The target is a bacterial SUF system NifU family Fe-S cluster assembly protein, or possibly one domain of it. Its site is mostly helical, with short stretches of loop, and the binder is a helical minibinder of 93 residues.

Target sequence: MTNELMMLYQQLIVDHGKNPRNFGCMPDCSHHQEGHNPVCGDELTLYLSIKSNLIEDAMFSGKGCAISMASASLMTSAIKGHTVEYANELFQSFHQLMLEEEAPELDLGKIAVLSGVKKFPTRIKCATLGWHALKNILENKNEVAKTE

Starting binder: SRVIREFRELLRAARAGFKELDPDERDIVRFFLRSLAELITDELKEGELNPGILEDFIDMIEEVFSDKLSEKDRRVFEERARKFKRALREAAQ

Backbone model:
Amino acid sequence: MTNELMMLYQQLIVDHGKNPRNFGCMPDCSHHQEGHNPVCGDELTLYLSIKSNLIEDAMFSGKGCAISMASASLMTSAIKGHTVEYANELFQSFHQLMLEEEAPELDLGKIAVLSGVKKFPTRIKCATLGWHALKNILENKNEVAKTE
Amino acid sequence: SRVIREFRELLRAARAGFKELDPDERDIVRFFLRSLAELITDELKEGELNPGILEDFIDMIEEVFSDKLSEKDRRVFEERARKFKRALREAAQ
């Protein structure tokens, strides 16, 4: 726990907090989703360009704590260039890591270091904000397909 | 500078609370305080103070302290944290 939190801040939070990857708006996005954490006031918008079940590009904008920014930075980098199915699997593995007592099925790489905040419930919400926005986008696409 | 002066007061308030923490909690707080000192030093040299990251470190310390410190020591630290954050925001203008 202590080592994991120190690793998170040493490896990710300072870097991605100062230089978030994929930060910005995407006016021509195919999908977007706002996320809001009422506890800390964090706000972000996730933008995806999805074509033929492939996430061609991913960006996010907003303001929030360093943990939410780093989490969104890592998430968007991990899903860019991958399928919607992969992104769903990645979300499930992240959910297992952060919110369940189960080992994630996928190798989360650098994302796994975010588990360092699990002792701090309000910080879990910061770390998961962008991932909930991702899940909402992916479910909306699935819901449209199912209603047909 | 005001940022350095308020940081020293924040350190003093944090150290007053160390005896109320277990060893792991002390290590966490010590890590964040050291990281704050390093970042403040680097960012003042570069002239680009980033209050967001520095404030997040303070918020993490407050979260560690939240149910551990006596009400008096917690309020003292919270007041110093508020003053330090104000100094950061003014210096970043």

All structures and binding outcomes here are predictions, with no experimental affinity measurements behind them.

At the start, the binder's second helix lays I28, F31, F32 and L39 along the target helix that bears M6, Y9, Q10 and V14, while binder E43 forms a salt bridge with target K18. The binder's third helix reaches target A66 through D56, and the region from target F120 to R123 through M60, E63 and V64. Every mutation is in the binder, and each mutant is compared with the baseline, the best design so far.

The first mutant carries D56->T, and predicted binding rises. The aspartate rests against target C65 and A66, whereas threonine hydrogen-bonds to the A66 backbone and contacts A66 and I67. A small side chain with both a hydroxyl and a methyl group probably suits this partly nonpolar spot better than a charge. Contacts also shift along the second helix, where binder I28 gains target K119 and F120. This mutant becomes the baseline.

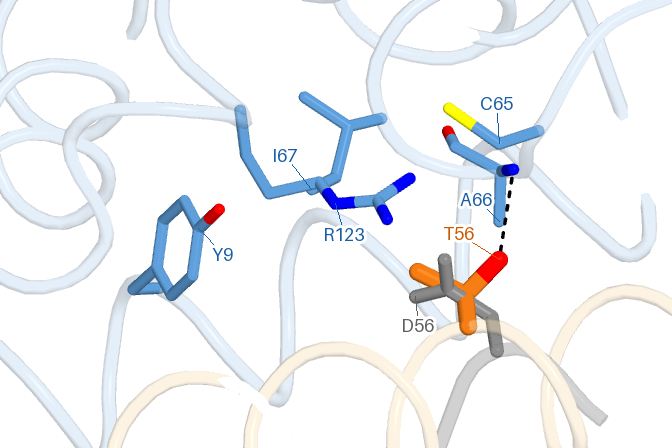
D56->T beside target C65, A66 and I67, with the old side chain gray, the new one orange and target residues blue. Only one of the repeated predictions is pictured each time, with dashes for its possible hydrogen bonds; the text goes by what most predictions agree on, which may be fewer bonds.

Together, F31->V, F32->Q, L39->F and E63->K push predicted binding sharply downward. The original residues cover target M6, M7, Y9, Q10 and V14 and hydrogen-bond to T122. The mutant cannot be placed reliably on the target, so its contacts are unknown and no single mutation can be blamed.

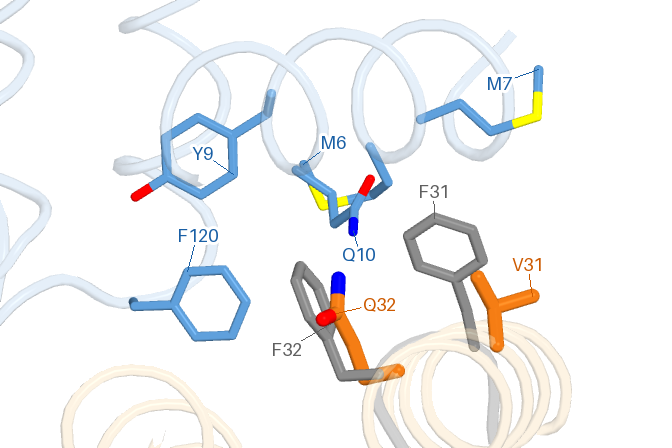
F32->Q and F31->V, laid onto the earlier pose, near target M6, M7, Y9, Q10 and F120.

The combination F31->D, F32->M, E43->Q and E63->D does essentially nothing to predicted binding. D31 only grazes target Q10, M32 trades Y9 and Q10 for F120, and Q43 loses the salt bridge to K18. D63 preserves the glutamate's contact with target F120 and its hydrogen bonds to T122, so a shorter acid can evidently reach. The contacts do not explain why the losses cost so little, and the baseline stays.

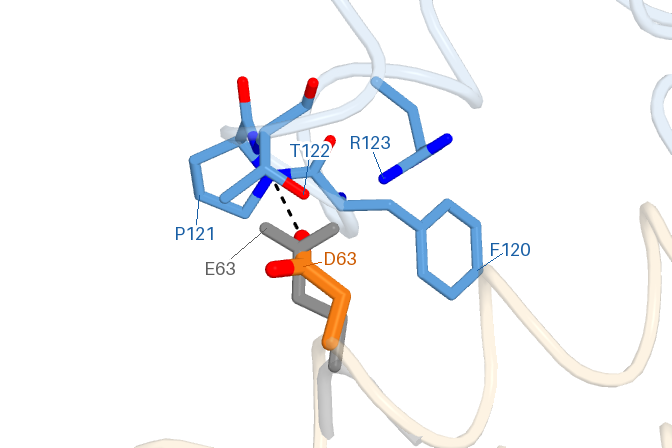
E63->D beside target F120, P121, T122 and R123.

With E63->L alone, modelled binding drops steeply and no dependable pose emerges. Glutamate hydrogen-bonds to both the backbone and the side chain of target T122. Leucine can do neither, which suggests that nonpolar bulk is no substitute for these bonds.

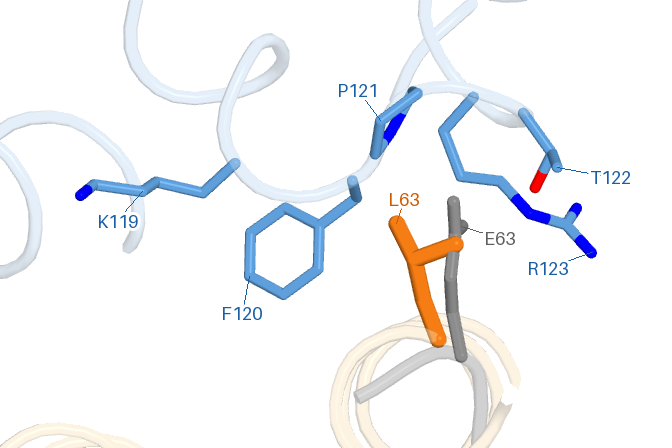
E63->L, laid onto the earlier pose, near target K119 through R123.

M60->E pushes predicted binding far down, leaving the binder's placement uncertain. Methionine lies among target Y9, I67 and F120. Burying a charge there may be costly, at least with the neighbors this baseline provides.

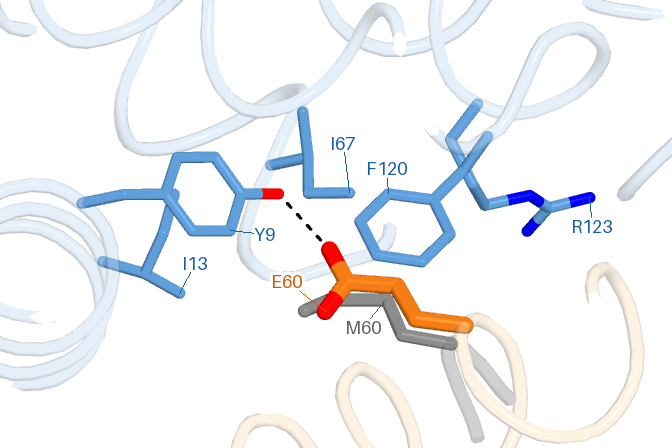
M60->E among target Y9, I13, I67, F120 and R123.

The effect of E43->D on computed binding is negligible. The shorter acid still forms the salt bridge with target K18, whose flexible side chain can presumably adjust. Binder I28 loses its contact with target K119, and the mutation is not kept.

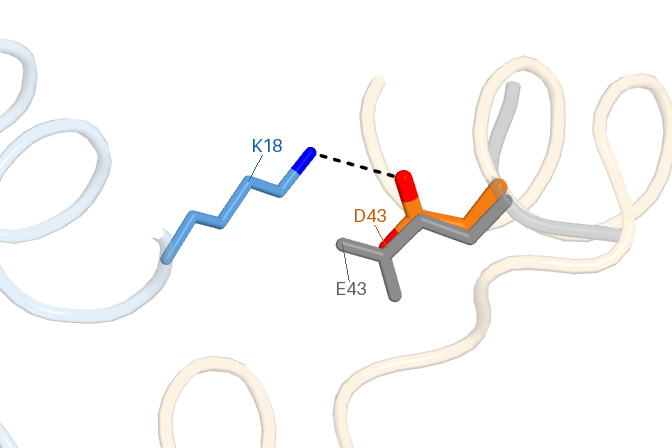
E43->D beside target K18.

Next comes G52->N, and binding rises in the model. Glycine scarcely reaches target A66, but asparagine hydrogen-bonds to the backbone of target G64 and lies against C65. The gain plausibly comes from an amide meeting loop backbone that is free to pair. N52 joins T56 in the baseline.

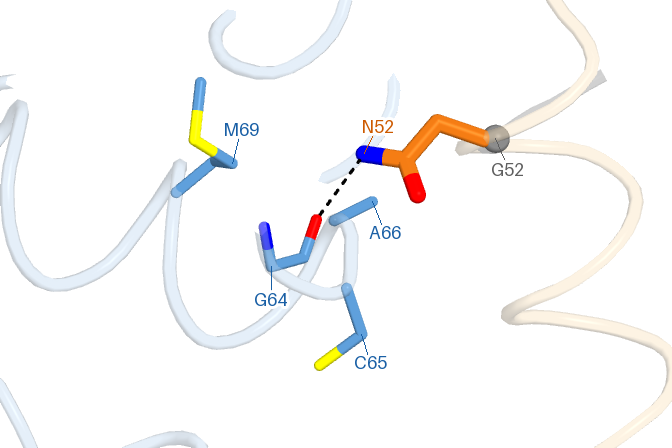
G52->N near target G64, C65, A66 and M69.

E63->K sends predicted binding sharply downward, with no trustworthy pose. The glutamate contacts target F120, P121 and T122 and hydrogen-bonds to T122. Lysine cannot accept hydrogen bonds and brings a positive charge near target R123. Taken with the leucine and aspartate mutants, this points to a need for a carboxylate.

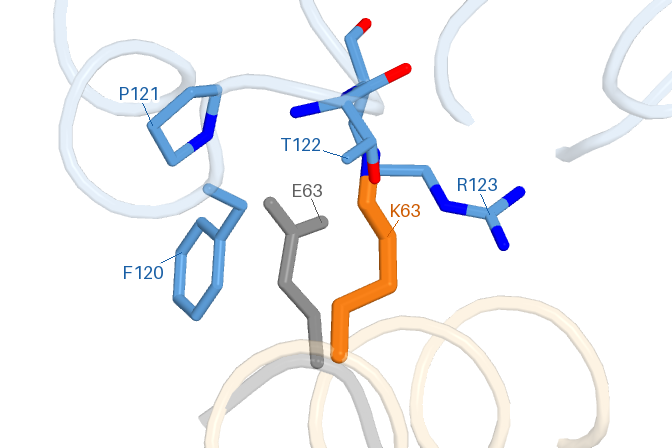
E63->K, laid onto the earlier pose, near target F120 through R123.

N50->Q leaves predicted binding much as it is. In this binder loop, asparagine just brushes target G17 and K18, while the longer glutamine settles against K18. The added contact brings no clear benefit and is not carried forward.

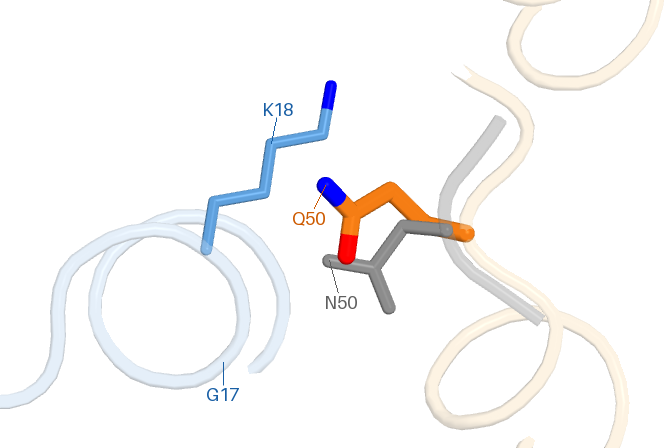
N50->Q near target G17 and K18.

With E43->Q alone, modelled binding falls a long way. Glutamine has nearly the shape of glutamate but no charge, and the salt bridge with target K18 gives way to no lasting contact. Charge therefore seems to matter here, although the same mutation is tolerated in the earlier combination, whose other changes or different baseline may mask the loss.

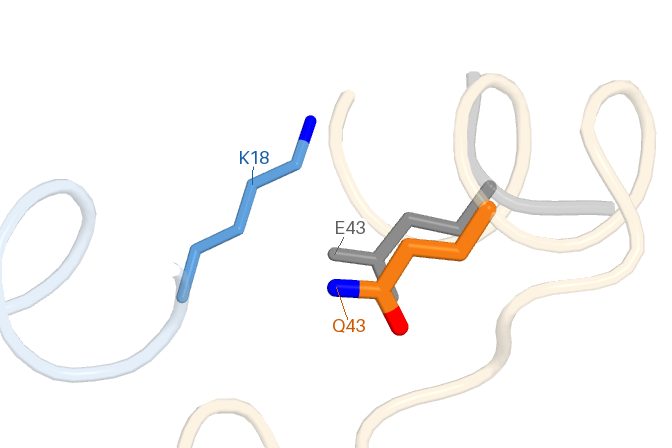
E43->Q beside target K18.

The set F31->V, N50->Y, I53->W and D59->E drives predicted binding far downward. In the baseline, F31 covers target M6, M7 and Q10, N50 is close to G17 and K18, I53 fits against V14, G17 and K18, and D59 forms a salt bridge with R123. Two large rings might crowd the end of the target helix, but the mutant has no reliable pose and the cause remains open.

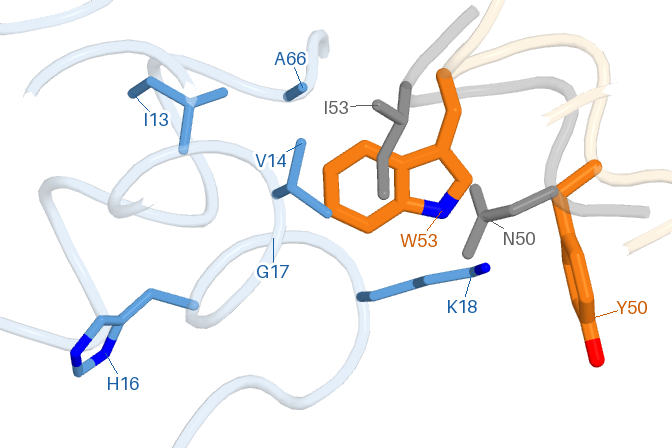
I53->W and N50->Y near target I13, V14, H16, G17, K18 and A66.

What N50->H does to predicted binding is improve it. Histidine replaces the asparagine's glancing contacts by lying against target K18. Its flat ring may fit the lysine's aliphatic stem well, but glutamine also reaches K18, so the contacts alone do not explain the gain. H50 enters the baseline.

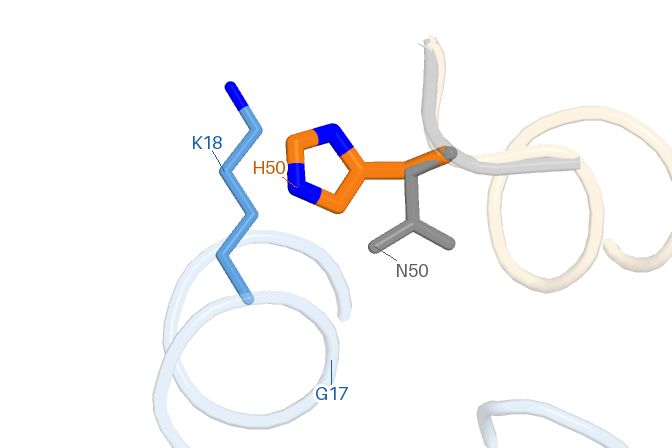
N50->H near target G17 and K18.

For F31->A, F32->L, E43->K and F57->W, computed binding drops heavily. A31 and L32 barely reach a surface that the phenylalanines cover, around target M6, M7, Q10 and F120. K43 loses the salt bridge and puts a like charge near target K18, while W57 keeps the contacts with Q10, I13 and V14. Binder S35 also loses target Q10, and binder I53 loses K18. Thinner packing and charge reversal are both plausible causes, and this mutant cannot separate them.

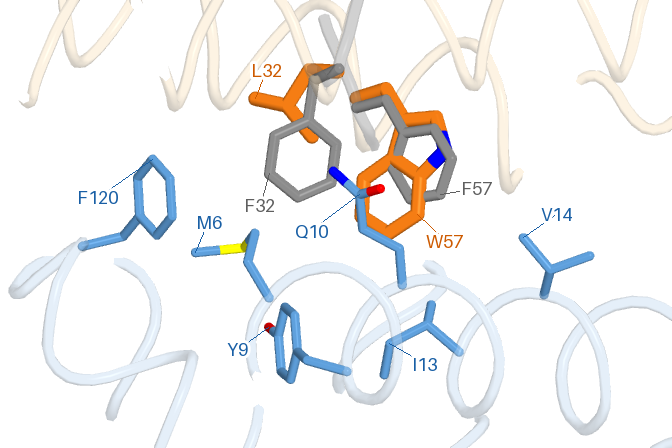
F57->W and F32->L near target M6, Y9, Q10, I13, V14 and F120.

F31->L, R34->Q, S35->T and M60->E together push predicted binding upward. L31 keeps the contacts with target M6, M7 and Q10, T35 keeps the hydrogen bond to Q10, and position 34 makes no steady contact in either form. E60 gives up target I67, stays against Y9 and F120, and adds a hydrogen bond to Y9. Elsewhere, binder I28 gains target M6 and binder E43 lies closer against K18, while N52 loses G64 and C65.

Since M60->E is strongly unfavorable alone on an earlier baseline, its effect seems to depend on context, perhaps on a fit that gives the carboxylate a partner. No one mutation can take the credit, and all four are carried forward.

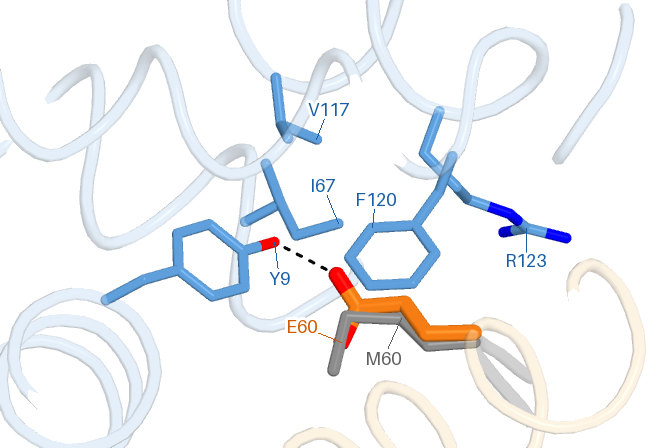
M60->E among target Y9, I67, V117, F120 and R123.

R74->L makes essentially no difference to predicted binding. This position lies in the binder's fourth helix, where neither side chain maintains contact with the target. The baseline keeps arginine.

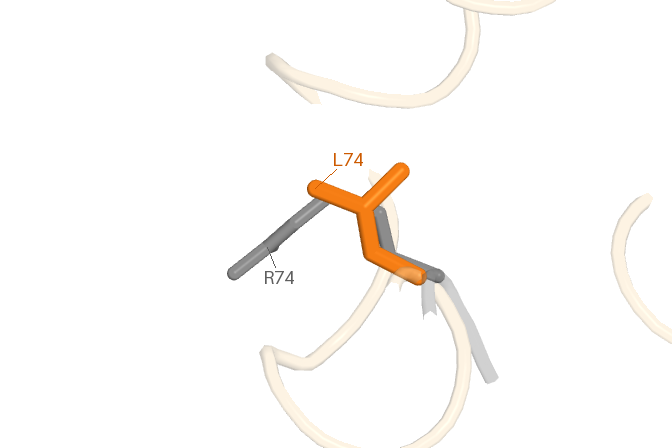
R74->L, with no target residue close enough to be drawn.

With I53->V, modelled binding holds steady. Valine retains the contacts with target G17, K18 and A66 and adds V14, while binder E43 loses some packing against K18. Either branched side chain appears to fit, and isoleucine stays.

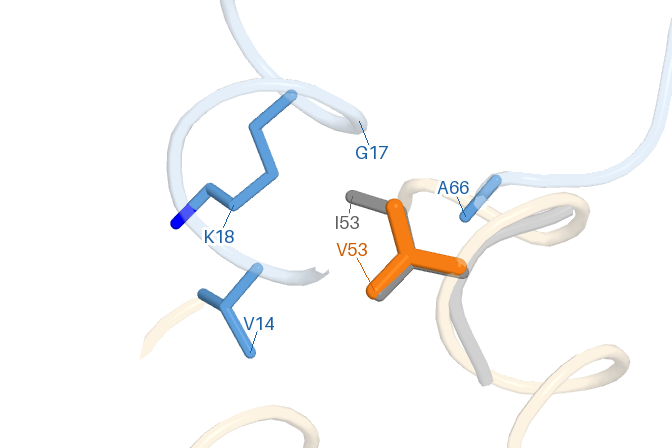
I53->V near target V14, G17, K18 and A66.

The best design overall carries F31->L, R34->Q, S35->T, N50->H, G52->N, D56->T and M60->E. It is predicted to bind far better than the starting design, and its interface is modelled with confidence.

Final binder: SRVIREFRELLRAARAGFKELDPDERDIVRLFLQTLAELITDELKEGELHPNILETFIDEIEEVFSDKLSEKDRRVFEERARKFKRALREAAQ

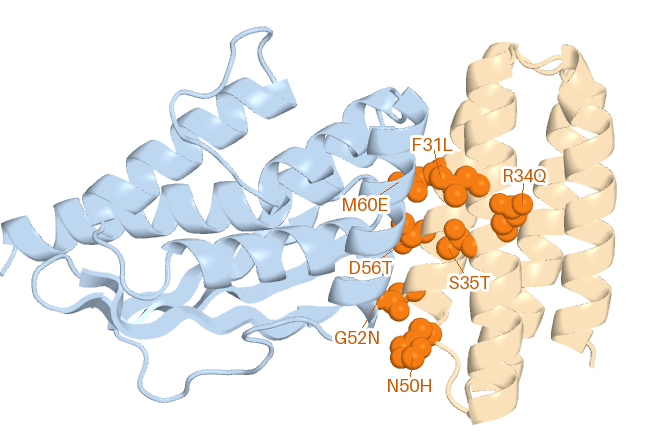
The final complex, with the target pale blue, the binder pale orange and side chains that differ from the start shown as orange spheres.

For this target, the predictions favor a nonpolar center flanked by acidic anchors. Binder I28, L31, F32, L39, I53, F57 and V64 cover the target helix from M6 to K18 and the nearby F120. The clearest requirement is an acid at binder position 63, hydrogen-bonded to target T122, followed by an acid at 43 facing target K18. Aspartate appears able to replace glutamate at either. Binder D59 adds a salt bridge to target R123, though it is never tested alone.

The predictions also favor threonine at binder position 56 against target A66 and I67, histidine at 50 against K18, and a hydroxyl at 35 to pair with Q10. Asparagine at 52 helps when introduced, although its contacts with the target loop do not persist. Position 60 takes methionine, or glutamate in a setting where it can bond to target Y9. The changes to avoid are leucine or lysine at 63, loss of the negative charge at 43, and a charge at 60 without a partner. Shrinking both 31 and 32 or placing large rings at both 50 and 53 also warrants caution, though that evidence comes only from combined mutants.